Tuning a nanobody against the sulfur carrier protein ThiS

The target is bacterial ThiS: MARLSLTINGEAHSLELETPHVESLLVALDIPSQKGVAVAVDDRVVPRSQWASTPISNGQHIEIIRATQGG

The starting nanobody, numbered sequentially along its chain, is: DVQLVESGGGLVQPGGSLRLSCAASGRTFSIRGMGWFRQAPGKEREFVVAIYRTGITSDAVSLEGRFTISRDNAKNTVYLQINSLRPEDTAVYYCASKTYSGVDPNVSVANADYWGQGTLVTVSS

Predicted complex (target, then binder):
């Protein structure tokens, strides 16, 4: 378990994750990993294939947004 | 669709503790997360703590862990335990919920879908 201080969609949070990676954050926040979700860390888009291998650390800014345009 | 009712506020002494309750009713199956916020006189409403359906909690970095959220799923109720109370904790405390209505998971002022009417906590100085 790792305690992280993050900004998520503009809001500051402190939370514990089993593994400090993007995928663990999405699971903890109960976000479907496959339905038009885009993630950026410090303004850099992280492709879905890299969520499980992309570390996150204290002070980072995470954006979780809808990626689908046509609905 | 979802109704939230806070209770447990009141007058407390510095150094004391207080437990607030927020009971949810209505379409509670749609709730992704619930959280607590507070608004002191003359200040903006601020995030305190949230709990997600997964059981993971998130708390405001600035509050130094004095605020703990817990949940009783059978009662659709979340609780806020406030320890080591200080005069600056005086505020109206609000419960809020975030549903599965979008991809942004935050239980935040801008993103929450439903709000309670608040319960006043006064810490005497």
């Amino acid at each position: 378990m790792a305690r992280l201080s993050l900004t998520i969609n503009g809001e500051a949070h402190s939370l514990e994750l089993e593994t400090p990676h993007v995928e663990s954050l999405l699971v903890a926040l109960d976000i479907p990993s496959q339905k038009g979700v885009a993630v950026a860390v410090d303004d850099r888009v992280v492709p879905r294939s890299q969520w499980a291998s992309t570390p996150i650390s204290n002070g980072q800014h995470i954006e979780i947004i809808r990626a689908t345009q046509g609905g | 669709d979802v109704q939230l009712v806070e209770s447990g506020g009141g007058l407390v002494q510095p150094g004391g503790s207080l437990r607030l309750s927020c009971a949810a009713s209505g379409r509670t199956f749609s709730i992704r997360g619930m959280g607590w916020f507070r608004q002191a006189p003359g200040k903006e409403r601020e995030f305190v703590v949230a709990i997600y359906r997964t059981g993971i909690t998130s708390d405001a970095v600035s509050l130094e862990g004095r605020f703990t959220i817990s949940r009783d799923n059978a009662k659709n109720t979340v609780y806020l335990q406030i320890n080591s109370l200080r005069p600056e904790d005086t505020a109206v405390y609000y419960c809020a919920s975030k549903t599965y209505s979008g991809v942004d998971p935050n239980v935040s002022v801008a993103n929450a879908d439903y709000w309670g009417q608040g319960t006043l906590v006064t810490v005497s100085s």

All structures and mutation effects described here are computed predictions, not measurements.

Round 1 changes the binder's P to A at position 105, in CDR3, and is predicted to impair binding. Proline rests against the target's L29, I31 and I64, and alanine probably covers too little of this hydrophobic patch, although the variant cannot be placed reliably. The starting design remains the reference, the best design so far, on which each round builds.

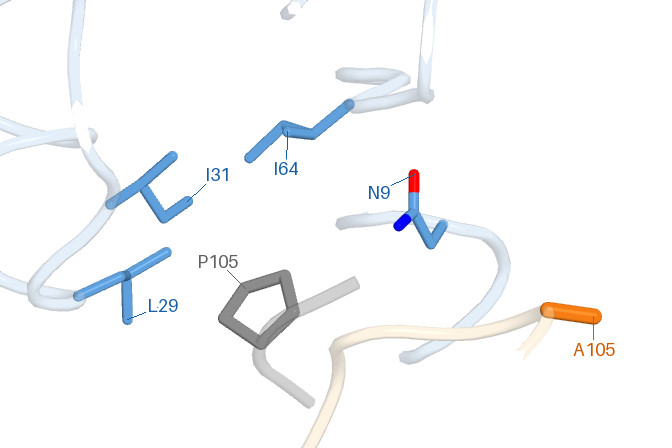
P to A at position 105, overlaid on the earlier pose, with the old side chain gray, the new one orange and target N9, L29, I31 and I64 blue. Only one of the repeated predictions is pictured each time, with dashes for its possible hydrogen bonds; some don't hold up in repeat predictions, and the text doesn't count them.

Round 2 pairs Y to M at position 52 with Y to R at position 100, and computed binding goes down. In the reference, Y52 in CDR2 touches target L29, while Y100 in CDR3 hydrogen-bonds to target D30. The new contacts are uncertain, and neither mutation can be blamed alone.

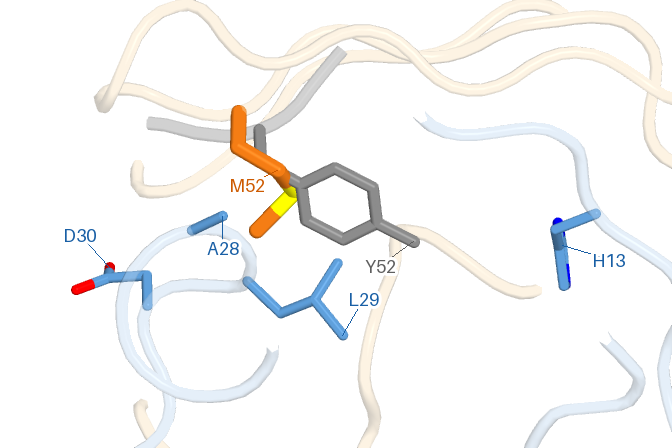
Y to M at position 52, with target H13, A28, L29 and D30.

Round 3 tries V to P at position 103 and S to R at position 108, both in CDR3, for a predicted loss. The valine lies against target V37, I64, I65 and R66, and the serine against target E11. Proline may distort the loop or arginine may crowd it, but there is no dependable model of the complex.

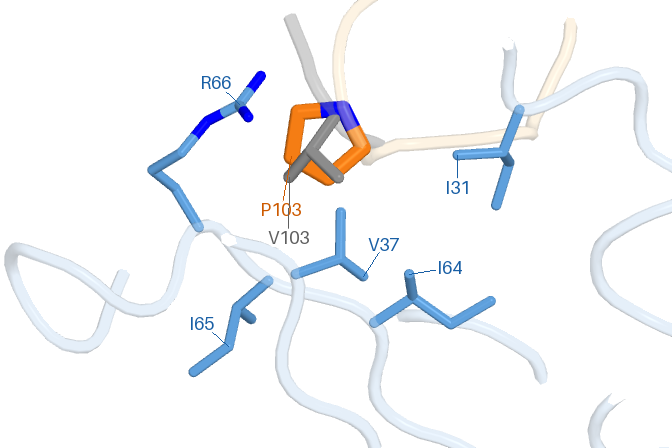
V to P at position 103, with target I31, V37, I64, I65 and R66.

Round 4 combines D to Y at position 59 with D to A at position 113 and is predicted to improve binding. Position 59, in CDR2, gives up its salt bridge to target R3 but keeps its backbone-to-backbone hydrogen bond with target S14. Position 113, in CDR3, has no consistent target contact before or after. The contacts do not explain the gain. Both mutations enter the reference.

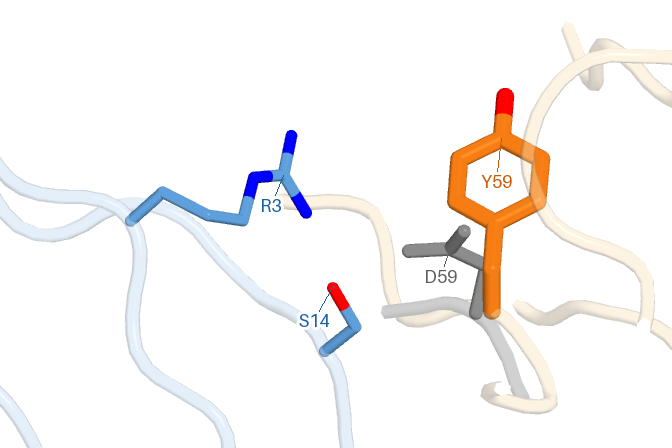
D to Y at position 59, with target R3 and S14.

With Y to G at position 100 and N to H at position 106, the round 5 variant is predicted to bind more weakly. The tyrosine meets target D30 and P32. The asparagine, also in CDR3, touches target E11 and hydrogen-bonds to target H13 and the I8 backbone. Disturbing either set could matter, but the variant's placement is unresolved.

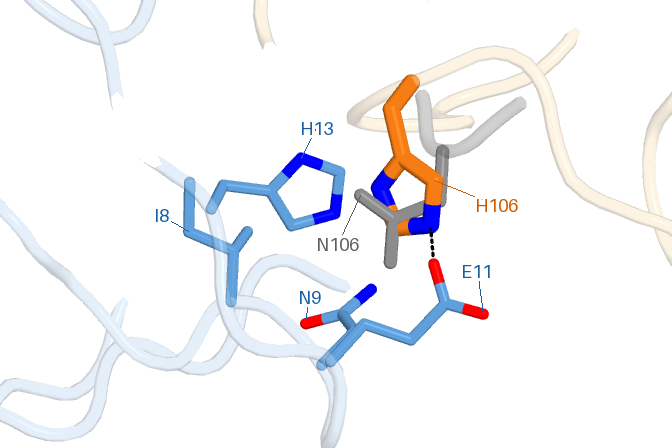
N to H at position 106, with target I8, N9, E11 and H13.

Round 6 makes N to F at position 106 alone and gives a predicted loss. The ring lies against target I8 and H13 but cannot form asparagine's hydrogen bonds. Elsewhere, target D30 trades a hydrogen bond with binder Y100 for a salt bridge with binder R32. A compact polar side chain seems to suit this spot better than a hydrophobic ring.

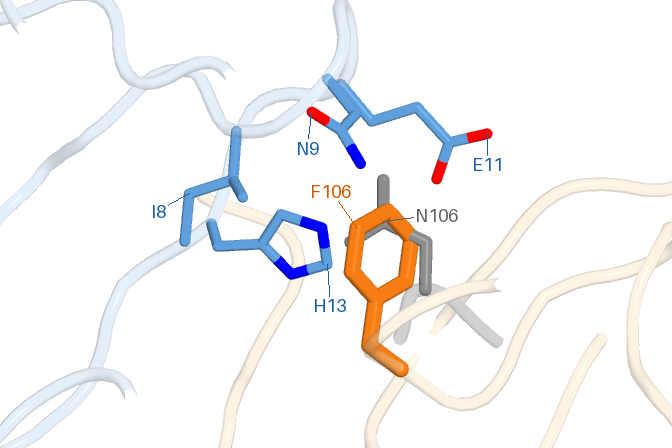
N to F at position 106, with target I8, N9, E11 and H13.

In round 7, P to N at position 105 sends computed binding sharply down. The reference proline contacts target L29 and I31, and no trustworthy placement emerges with asparagine. Together with the alanine result, this suggests that the patch favors a rigid nonpolar ring and is especially unsuited to a polar amide.

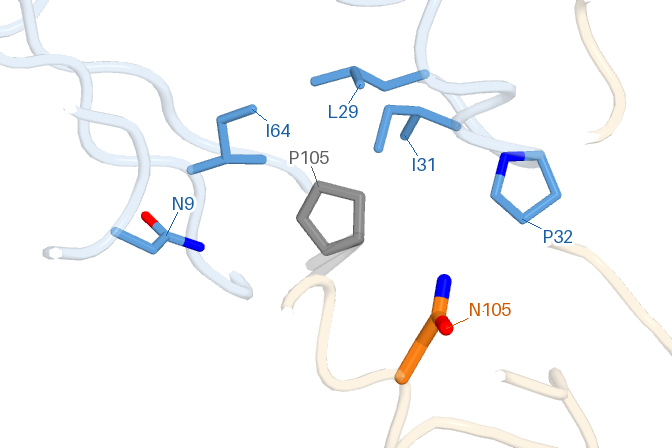
P to N at position 105, overlaid on the earlier pose, with target N9, L29, I31, P32 and I64.

Round 8 introduces Y to L at position 59 and S to T at position 108, which together are predicted to impair binding. Leucine keeps the backbone bond to target S14, and threonine still touches target E11. Binder F47 and P105 even add contacts, so the interface offers no clear reason for the loss.

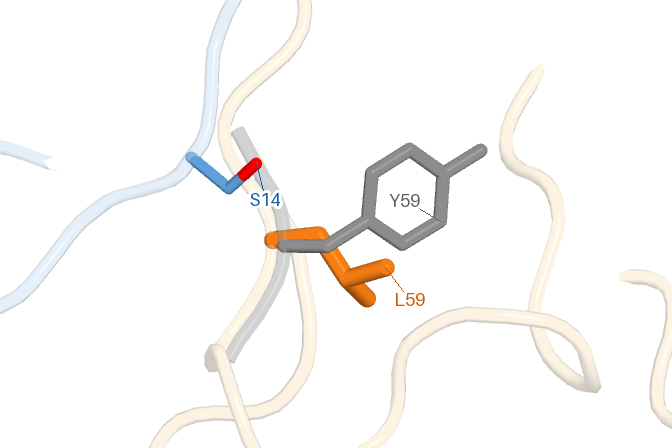
Y to L at position 59, with target S14.

Round 9 joins T to S at position 54 with Y to R at position 100, and the result is a predicted loss. Serine, in CDR2, preserves the hydrogen bond to the target's A28 backbone but no longer touches D30. Arginine loses tyrosine's contacts with target D30 and P32 and finds no lasting partner, so a nearby opposite charge does not guarantee a salt bridge. Either mutation could be responsible.

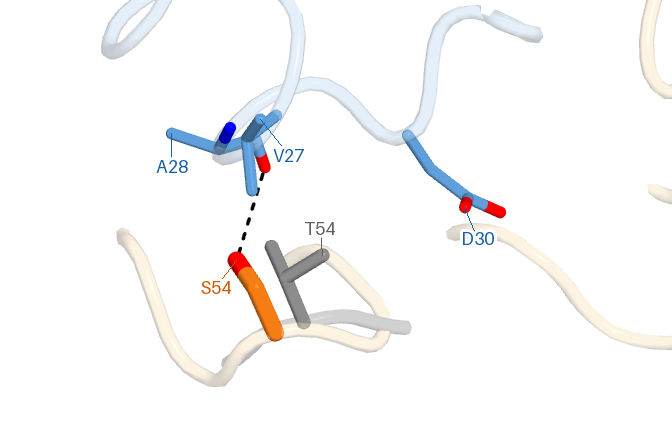
T to S at position 54, with target V27, A28 and D30.

In round 10, S to Q at position 58 and Y to T at position 59 lower computed binding. Glutamine, in CDR2, leans on target H13 and L15 but lacks serine's hydrogen bond to H13, while threonine retains the backbone bond to target S14. The missing bond or the added bulk might contribute, but the two mutations are not separated.

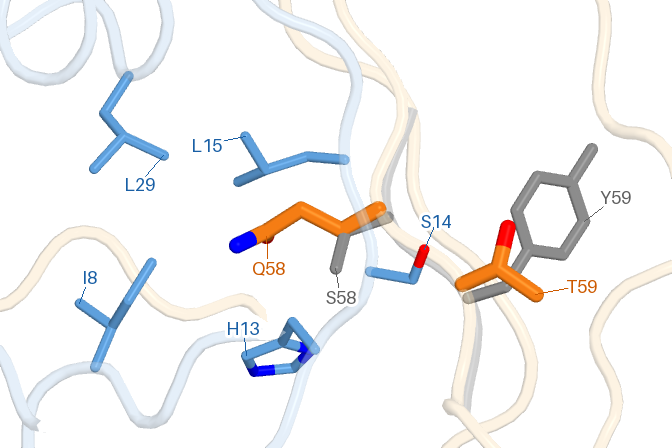
S to Q at position 58 and Y to T at position 59, with target I8, H13, S14, L15 and L29.

Round 11 tests S to A at position 58, and computed binding is essentially unchanged. Alanine gives up the hydrogen bond to target H13 while touching both H13 and L15. That bond therefore appears dispensable, or is offset by new contacts here and elsewhere. The reference keeps serine.

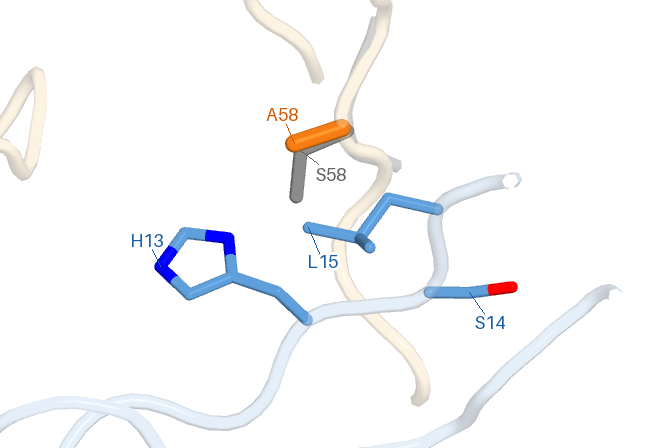
S to A at position 58, with target H13, S14 and L15.

Round 12 makes I to L at position 56 and Y to D at position 59, and the variant is predicted to bind more tightly. Where isoleucine in CDR2 reaches only target A28, leucine also reaches L15 and L29. Aspartate restores the salt bridge to target R3, and binder R32 replaces Y100 as a partner of target D30. Broader hydrophobic contact is a plausible cause, though this round does not isolate it. Both mutations are carried forward.

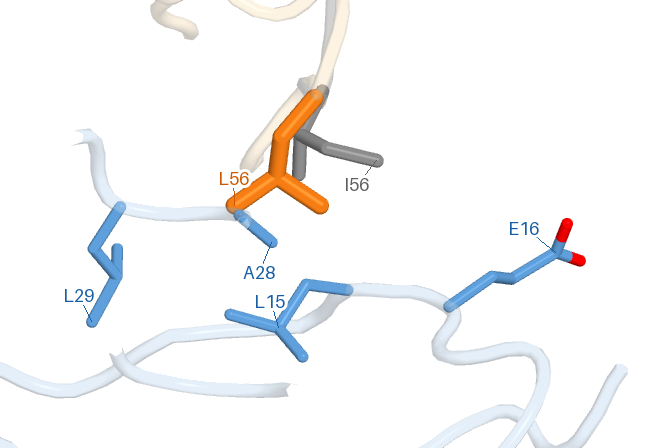
I to L at position 56, with target L15, E16, A28 and L29.

Round 13, L to V at position 56, brings a large predicted loss. Valine retains target A28 but falls short of L15 and L29. This single mutation supports the idea that leucine's reach matters: valine and isoleucine, both branched close to the backbone, fail to span the gap between the target's helix and strand.

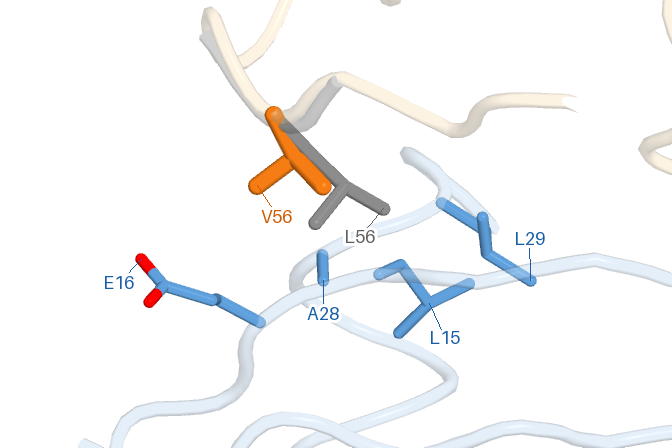
L to V at position 56, with target L15, E16, A28 and L29.

Round 14 combines T to F at position 54 with N to Y at position 106 and is predicted to impair binding severely. Phenylalanine touches target D30 but loses the hydrogen bond and contact with A28. Tyrosine hydrogen-bonds to the target backbone at I8 and N9, yet binder L56 loses target L15, and binder V103 loses target I65 and R66. One or both rings may push neighboring residues out of place.

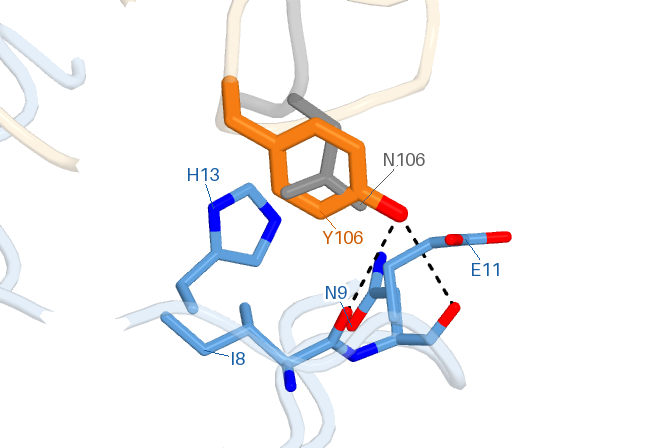
N to Y at position 106, with target I8, N9, E11 and H13.

In round 15, L to V at position 56 and S to T at position 58 leave computed binding about level. Valine again reaches only target A28, but threonine, without serine's hydrogen bond, settles against target H13 and L15. Since valine alone is so costly, threonine appears to compensate, perhaps by covering L15 from another position. The reference stays as it is.

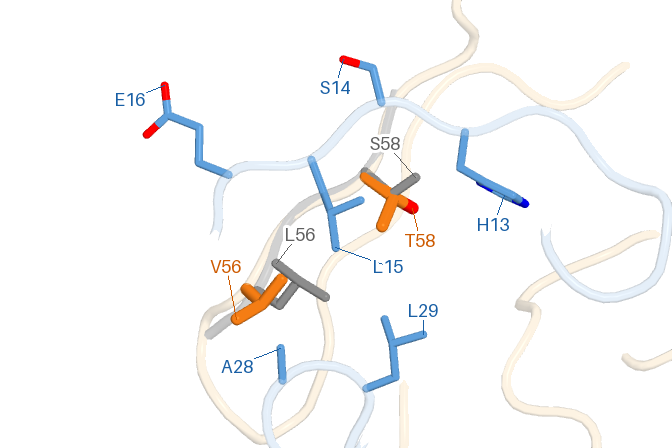
L to V at position 56 and S to T at position 58, with target H13, S14, L15, E16, A28 and L29.

Round 16 changes T to V at position 54, and computed binding drops steeply. Valine has nearly threonine's shape but lacks the hydroxyl that can hydrogen-bond to the target's A28 backbone. The variant has no reliable bound structure, but so close a substitution points to that bond as an important anchor.

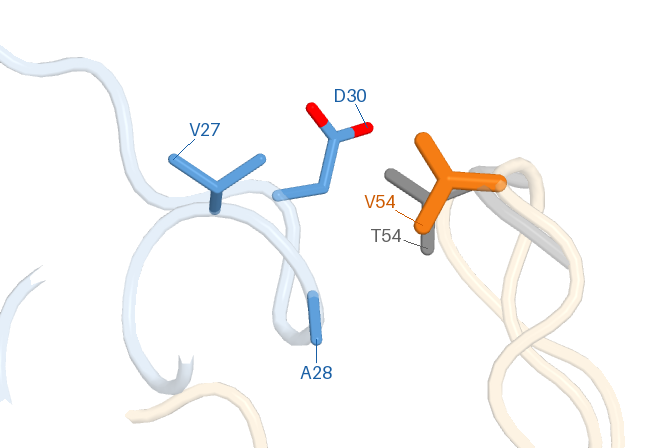
T to V at position 54, with target V27, A28 and D30.

Round 17 pairs D to S at position 104 with P to G at position 105, for a large predicted loss. Serine touches target R66 in place of aspartate's hydrogen bond to target N9. Glycine loses target L29 and only grazes N9, I31 and I64. Binder N106 also loses its bond to the target's I8 backbone, suggesting a looser CDR3, though each mutation's share is unknown.

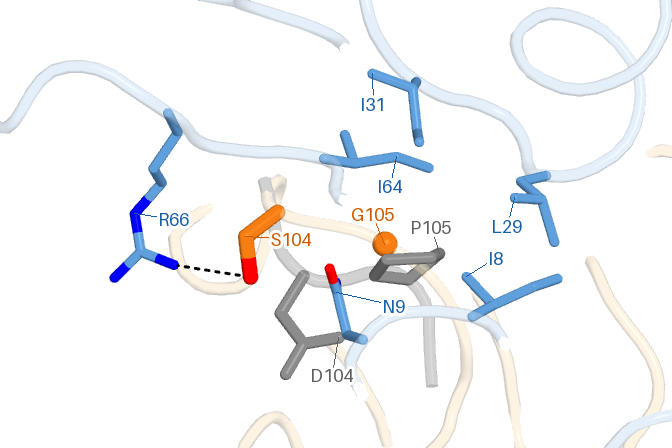
D to S at position 104 and P to G at position 105, with target I8, N9, L29, I31, I64 and R66.

Round 18 changes D to S at position 59 and yields a predicted gain. The backbone bond to target S14 persists. Aspartate's salt bridge disappears, but the binder's framework residue E64 now pairs with target R3 and hydrogen-bonds to S14. Removing a competing negative charge may let this glutamate approach. Serine joins the reference.

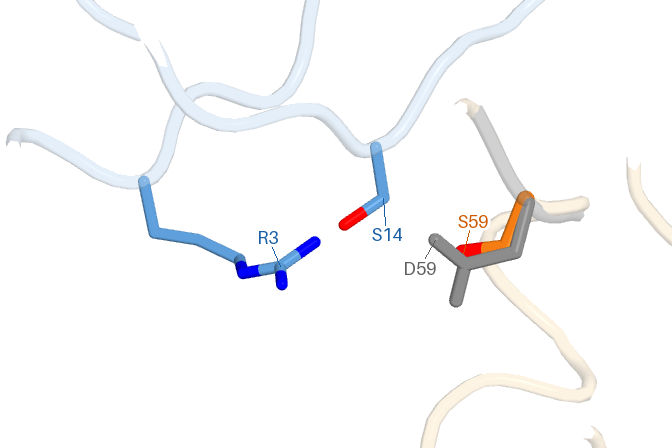
D to S at position 59, with target R3 and S14.

The best design overall is the round 18 variant: DVQLVESGGGLVQPGGSLRLSCAASGRTFSIRGMGWFRQAPGKEREFVVAIYRTGLTSSAVSLEGRFTISRDNAKNTVYLQINSLRPEDTAVYYCASKTYSGVDPNVSVANAAYWGQGTLVTVSS

Relative to the start, it carries I to L at position 56, D to S at position 59 and D to A at position 113. It is predicted to bind far more tightly, with moderate confidence in the modelled interface.

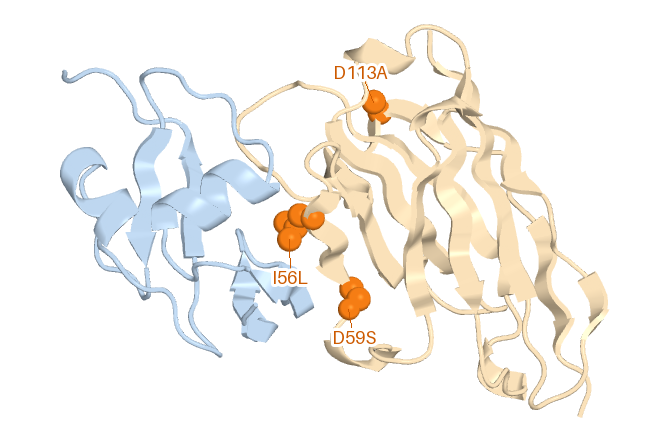
The whole final complex, with the target pale blue, the binder pale orange and the side chains that differ from the start as orange spheres.

In CDR2, the predictions favor threonine at position 54, bonded to the target's A28 backbone, and leucine at 56, spanning target L15, A28 and L29. Valine at 56 holds level only alongside threonine at 58, where small side chains are tolerated. Position 59 holds target S14 through its backbone with every residue tried, and serine is preferred to aspartate, with binder E64 taking over target R3.

In CDR3, they favor proline at 105 on the hydrophobic patch of target L29, I31 and I64, and asparagine at 106 for hydrogen bonds to target I8 and H13. The binder's Y52, Y100, V103 and D104 also seem worth keeping, though each is changed only in pairs, and its R32 and R53 supply positive charge around target D30 in the final model. The predictions argue against removing the hydroxyl at 54, shortening 56 without compensation, replacing the proline at 105 or putting an aromatic ring at 106.